Scientist: The surface this antibody Fv covers is a patch of helices and loops on a DUF6869 domain-containing protein from Lysobacter. Numbering runs sequentially along each chain.

The target is: MSASDPKRTWVKAMPDQQPPMAEIAGAYVAALRSGTNYSHARFDPIDCWLDDRWDDLWLLIQSVSDLPEEIDSLTLATVAAGPLESLLSKAPASYADQVLAAARRSPRLAKMLTGVWPSSIAPETWIRVVEFCRKVPHPIDGTYQY

The starting binder is: VH: QVQLQQSGADLVRPGASVKLSCTASGFDIRISMIHWVKQRPEQGLEWIGRINLLKSDIKYAPKFQDKATLTADTSSNTAYLQLSSLTSEDTAVYYCGRGQSIDSWGQGTTLTVSS VL: DIVMTQSQKLMSTSVGDRVSITCKASQIIEIYLAWYQQKPGQSPKPLIYLIPLQHTGVPDRFTGSGSGTDFTLTINNVQSDDLADYFCLQHHGGTITFGAGTKLELK

How do they meet?

Colleague: The structures and binding effects are all predicted rather than measured, and may be mistaken. VH covers the target's helix around L74 and A77 and its loops around W117 and G142, while VL lies along the target helix from P123 to R134. Each mutant is compared with the parent sequence, the best design so far.

Scientist: Take VH G to S at position 26 in CDR-H1, with N to D at position 52 in CDR-H2. Is the effect on affinity positive, negative or null?

Colleague: Strongly negative, as predicted. VH G26 grazes target D141 and VH N52 rests against target W117, but the mutant has no reliable bound arrangement. A charge beside tryptophan may be costly, though either substitution could be responsible.

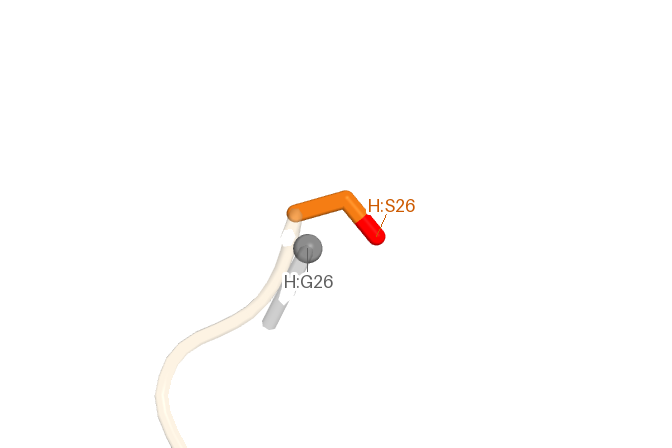
VH G to S at position 26, old side chain gray and new orange; target residues, blue in other close-ups, are too distant to appear. The close-ups each come from a single predicted structure, whose polar contacts are dashed; a bond that most other predictions lack is treated as absent in the text.

Scientist: True or false: VH F to S at position 27 in CDR-H1, with VL L to H at position 53 in CDR-L2, strengthens binding.

Colleague: False; predicted binding weakens. VL H53 gains hydrogen bonds to target E131 and R134, but VH S27 hardly reaches target G142, where the phenylalanine rests. VH R98 also loses its hydrogen bond to that glycine's backbone. The losses apparently outweigh the new polar contacts.

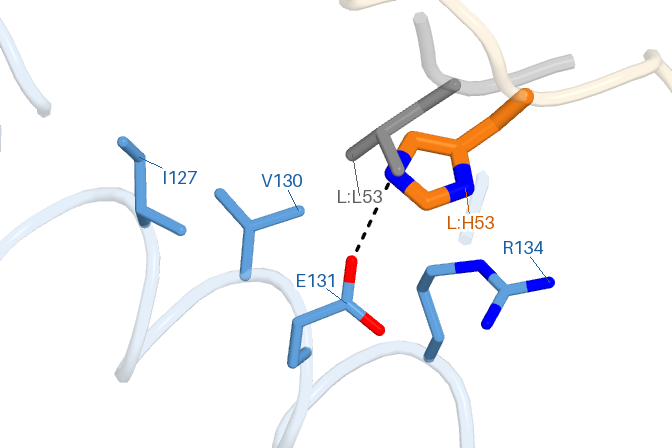
VL L to H at position 53, with target V130, E131 and R134.

Scientist: Should VH S to I at position 32 in CDR-H1 and VL L to I at position 50 in CDR-L2 go into affinity maturation?

Colleague: Optional; modelled binding seems unaffected, so the parent sequence stays. VL I50 loosens leucine's fit against target W126, I127 and V130. New contacts, including VL Y49 against target V130, may compensate. VH position 32 only brushes the target either way.

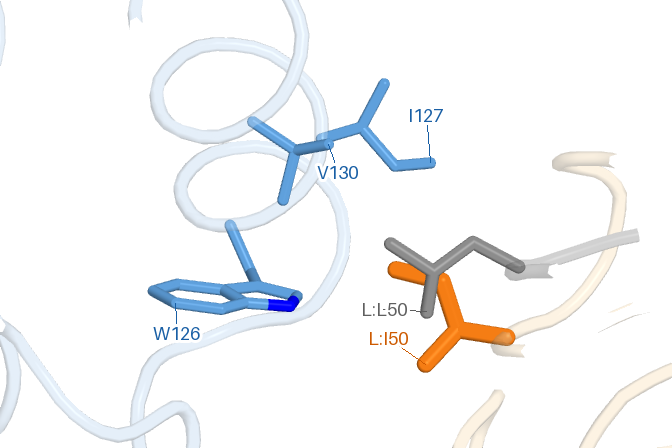
VL L to I at position 50, with target W126, I127 and V130.

Scientist: Does VH N to F at position 52, with Q to F at position 100 in CDR-H3, enhance binding?

Colleague: Yes, it enhances predicted binding, and both substitutions enter the parent sequence. Both positions still touch target W117, and VH F100 also keeps the contact with target P118. Nonpolar rings plausibly suit tryptophan and proline better than amides do, though the credit cannot be divided.

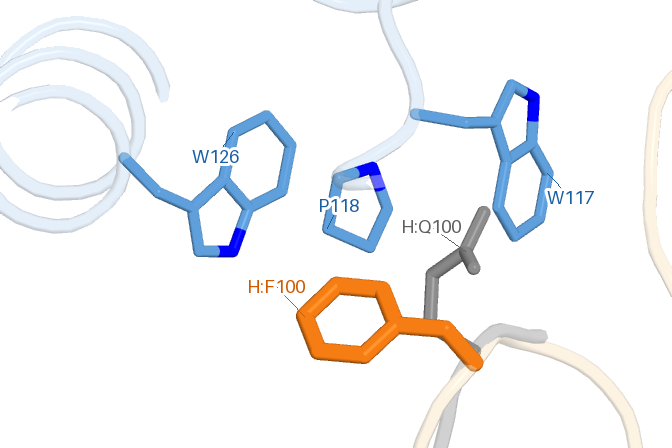
VH Q to F at position 100, with target W117, P118 and W126.

Scientist: True or false: with VH F to Y at position 52 and L to F at position 54, both in CDR-H2, the mutant binds less tightly than the parent sequence.

Colleague: True; it is predicted to bind far less tightly. In the parent sequence, VH F52 meets target W117 and VH L54 meets target A77 and T78. The mutant cannot be placed with confidence, so crowding by the larger side chains is only a guess.

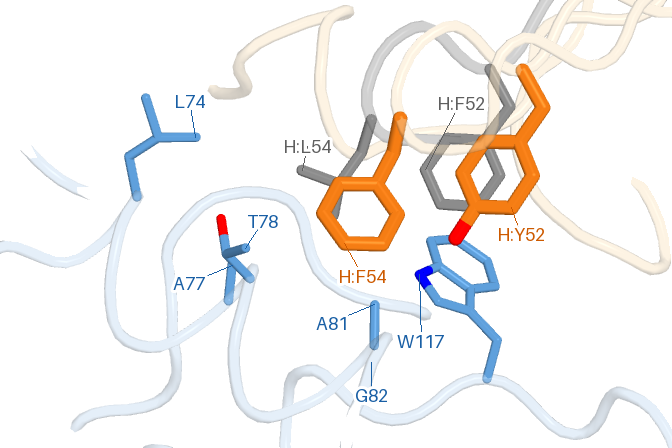
VH F to Y at position 52 and L to F at position 54, with target A77, T78, A81 and W117.

Scientist: With VH F to I at position 52 and VL Y to F at position 32 in CDR-L1, would you call the binder stronger or weaker?

Colleague: Much weaker, by prediction. VH I52 loses steady contact with target W117, suggesting that hydrophobicity without the shape to reach it is insufficient. VL F32, lacking the hydroxyl, still skims target P118 but no longer I121, P123 or W126, which may also matter.

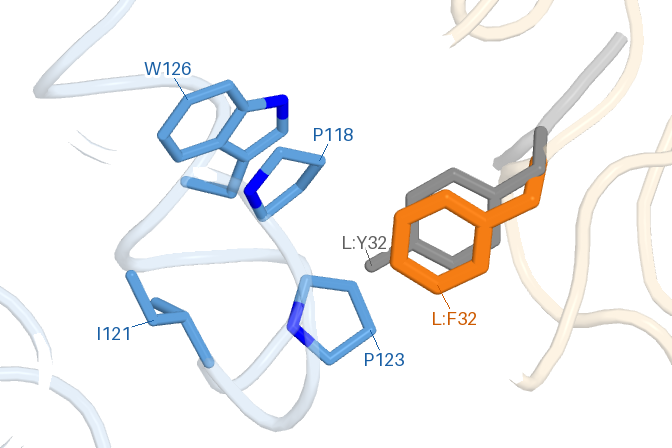
VL Y to F at position 32, with target P118, I121, P123 and W126.

Scientist: How does VH F to W at position 52, with R to W at position 98 in CDR-H3, affect affinity?

Colleague: The computed effect is about null, and neither is kept. VH W52 maintains contact with target W117. VH W98 trades arginine's hydrogen bond to the target G142 backbone for packing along G142 to Q145, so a broader contact need not bring a net gain.

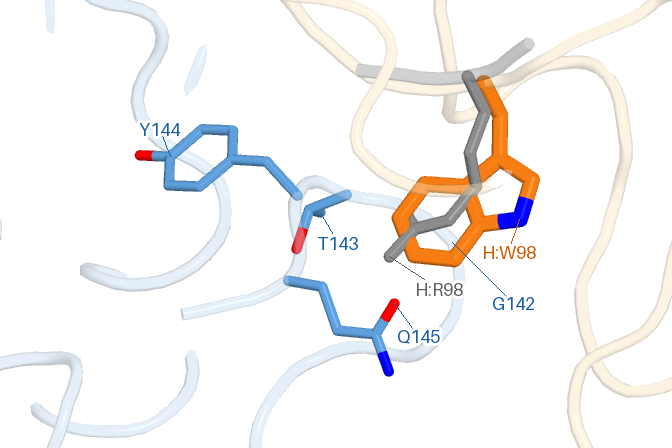
VH R to W at position 98, with target G142 through Q145.

Scientist: True or false: VH F to W at position 100, with VL E to M at position 30 in CDR-L1, strengthens binding.

Colleague: False; modelled binding gets weaker. VH W100 keeps target W117 and P118 and adds W126 and Y144, while VL position 30 stays against target P123. VL loses contacts with target V130 and Y146, but these mixed changes do not clearly explain the decline.

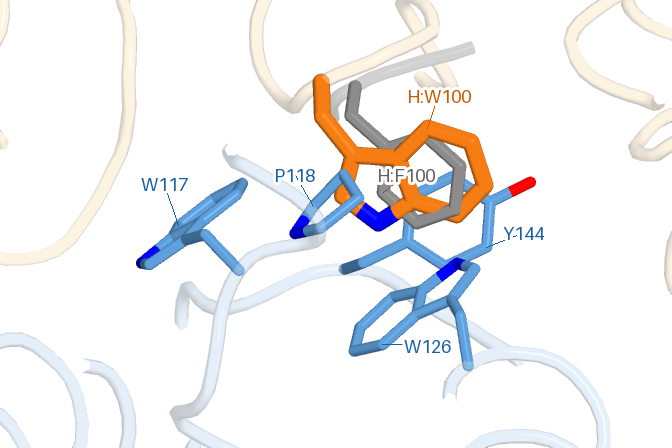
VH F to W at position 100, with target W117, P118, W126 and Y144.

Scientist: Should VH F to Q at position 100 and VL H to Y at position 92 in CDR-L3 go forward?

Colleague: No; they are expected to undermine binding. VL position 92 has no stable target contact either way. VH Q100 still reaches target W117 and P118, and adds Y144. Returning an amide to this nonpolar patch is the likelier cause, though it is not isolated.

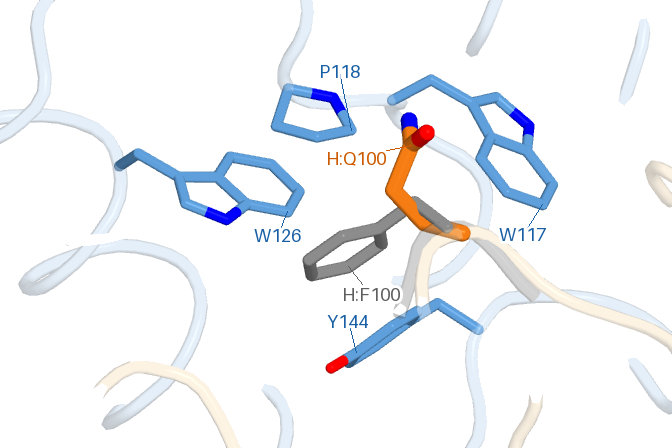
VH F to Q at position 100, with target W117, P118, W126 and Y144.

Scientist: Does VH S to A at position 32, with VL P to Y at position 52 in CDR-L2, enhance binding?

Colleague: Yes, predicted binding improves, and both join the parent sequence. VH A32 gives up serine's contact with target W117. VL Y52 lightly touches target I127 and E131, where proline has no steady contact, and neighboring VL L53 settles against target R134. Replacing proline may let the loop adjust, but either substitution could supply the gain.

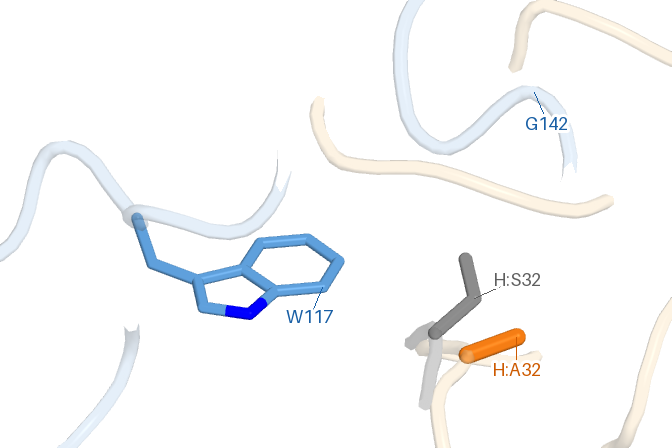
VH S to A at position 32, with target W117 and G142.

Scientist: True or false: VH L to W at position 54, with S to Q at position 101 in CDR-H3, loosens binding.

Colleague: True, and the predicted loss is large. VH W54 meets the same target A77, T78 and A81 as leucine, but VH R30 loses target L74 and VH K55 loses its hydrogen bond to target S119, perhaps displaced by the bulk. VH Q101 also exchanges a hydrogen bond to target Q145 for contact with Y144.

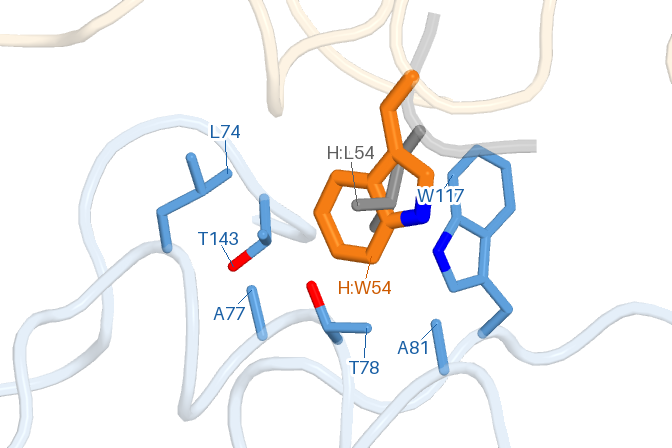
VH L to W at position 54, with target L74, A77, T78 and A81.

Scientist: Would VH D to E at position 28 in CDR-H1, with D to W at position 103 in CDR-H3, make a stronger or weaker binder?

Colleague: Weaker, as modelled. VH E28 just reaches target L74, whereas aspartate has no steady partner, and VH W103 adds target Y146 to the existing Q145 contact. The contacts leave this decline unexplained.

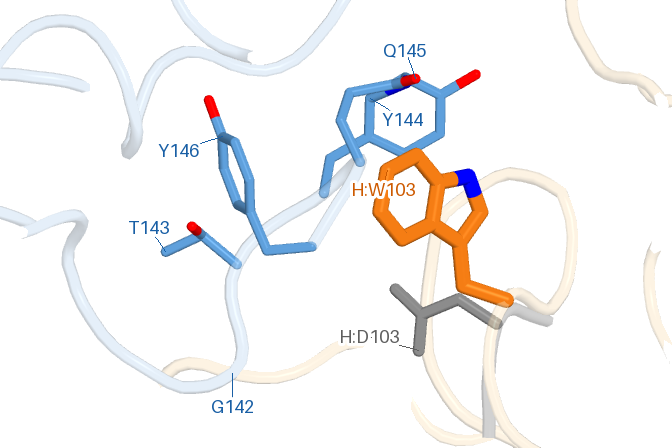
VH D to W at position 103, with target G142 through Y146.

Scientist: Take VH L to V at position 54 and, in the VL framework, Y to K at position 49. Positive, negative or null?

Colleague: Strongly negative for predicted affinity. VL Y49 hydrogen-bonds to target R134 and lies against Q145; lysine instead puts a positive charge near that arginine. The shorter VH V54 gives up packing on target A77, T78 and A81, merely grazing T78. Repulsion and lost packing probably both contribute.

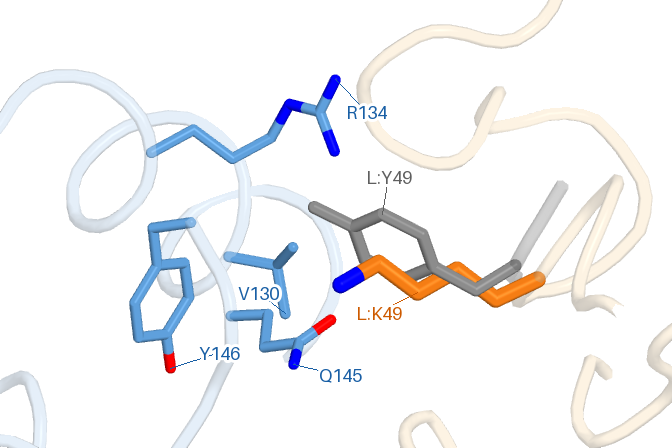
VL Y to K at position 49, with target V130, R134, Q145 and Y146.

Scientist: True or false: VH F to W at position 27 strengthens binding.

Colleague: False; computed binding is essentially unchanged, so phenylalanine stays. The larger ring keeps target D141 and adds G142, while VH K55 swaps its hydrogen bond to target S119 for one to the A81 backbone. Either aromatic seems acceptable here.

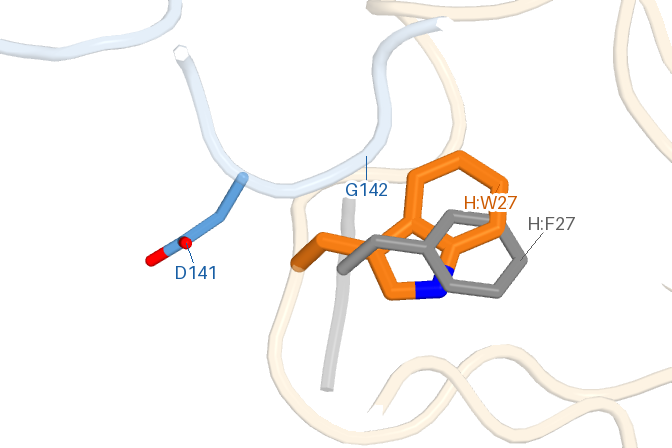
VH F to W at position 27, with target D141 and G142.

Scientist: Should VH F to V at position 100 go into affinity maturation?

Colleague: Yes; it is predicted to boost binding and enters the parent sequence. Valine keeps target W117 and P118, exchanges Y144 for Y146, and forms a backbone-to-backbone hydrogen bond with Q145. VH D28 and I31 gain backbone hydrogen bonds to target D141 and Q145, respectively. A compact nonpolar side chain may let this target loop settle closer.

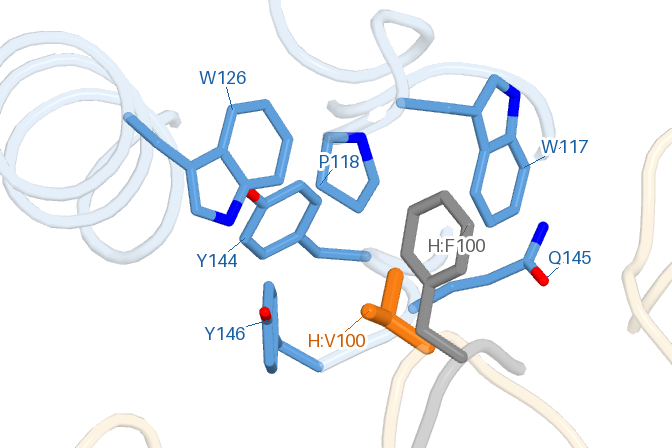
VH F to V at position 100, with target W117, P118, Q145 and Y146.

Scientist: Does VH I to A at position 31 in CDR-H1, with D to E at position 103, enhance binding?

Colleague: No, it reduces predicted binding. VH I31 nestles among target S73, L74, A77, I140 and D141, whereas alanine makes only glancing contacts. VH E103 keeps target Q145 but loses Y146. Lost packing at either position could account for it.

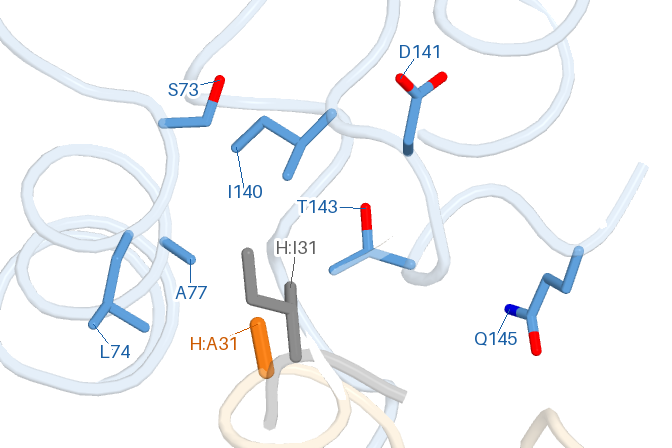
VH I to A at position 31, with target S73, L74, A77, I140 and D141.

Scientist: True or false: the mutant with VL L to W at position 50 binds less tightly than the parent sequence.

Colleague: True; expected binding falls sharply. VL L50 fits among target W126, V130 and Y146, and with tryptophan no dependable complex emerges. This substitution acts alone, and the likely reason is a ring too large for the space.

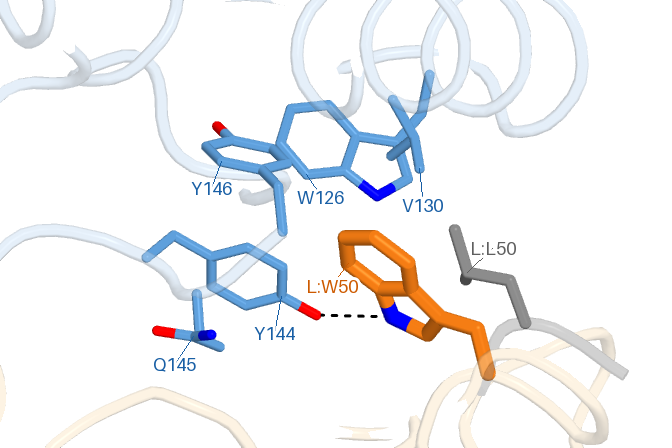
VL L to W at position 50, with target W126, V130 and Y146.

Scientist: Which design comes out best overall?

Colleague: The one carrying VH S to A at position 32, N to F at position 52 and Q to V at position 100, by way of F, plus VL P to Y at position 52. Its predicted binding is far better than the starting binder's, with a confidently modelled interface.

Its sequence is: VH: QVQLQQSGADLVRPGASVKLSCTASGFDIRIAMIHWVKQRPEQGLEWIGRIFLLKSDIKYAPKFQDKATLTADTSSNTAYLQLSSLTSEDTAVYYCGRGVSIDSWGQGTTLTVSS VL: DIVMTQSQKLMSTSVGDRVSITCKASQIIEIYLAWYQQKPGQSPKPLIYLIYLQHTGVPDRFTGSGSGTDFTLTINNVQSDDLADYFCLQHHGGTITFGAGTKLELK

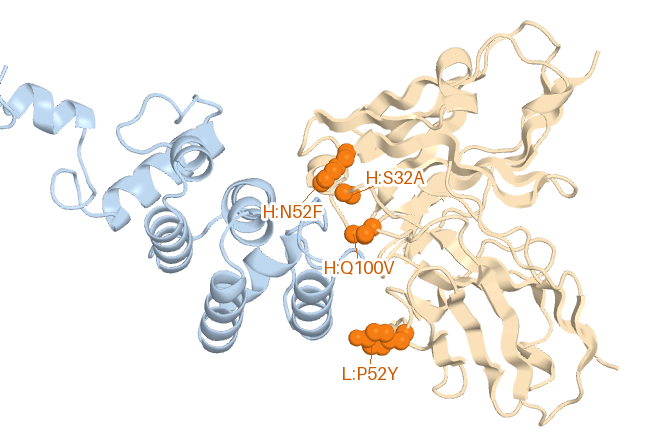
The final complex, target pale blue and binder pale orange, with side chains that differ from the start as orange spheres.

Scientist: What does this target want from a binder?

Colleague: The predictions favor nonpolar side chains around target W117: phenylalanine at VH position 52, with tryptophan apparently tolerated, and a compact valine at VH position 100, the one gain traced to a single substitution. They favor medium aliphatic side chains against the helices: VH I31 and L54 near target A77, and VL L50 against target W126 and V130.

Polar contacts complete the favored interface. VH K55 forms a salt bridge with target E85, VL Y49 and Y52 hydrogen-bond to target R134 and E131, respectively, and the VH backbone holds target Q145.

The predictions argue most directly against tryptophan at VL position 50. Less certainly, because those substitutions come in pairs, they discourage resizing VH L54, shrinking VH F27 or I31, putting aspartate or isoleucine at VH position 52, and placing a positive charge beside target R134. Fit appears to matter more than added bulk or extra contacts.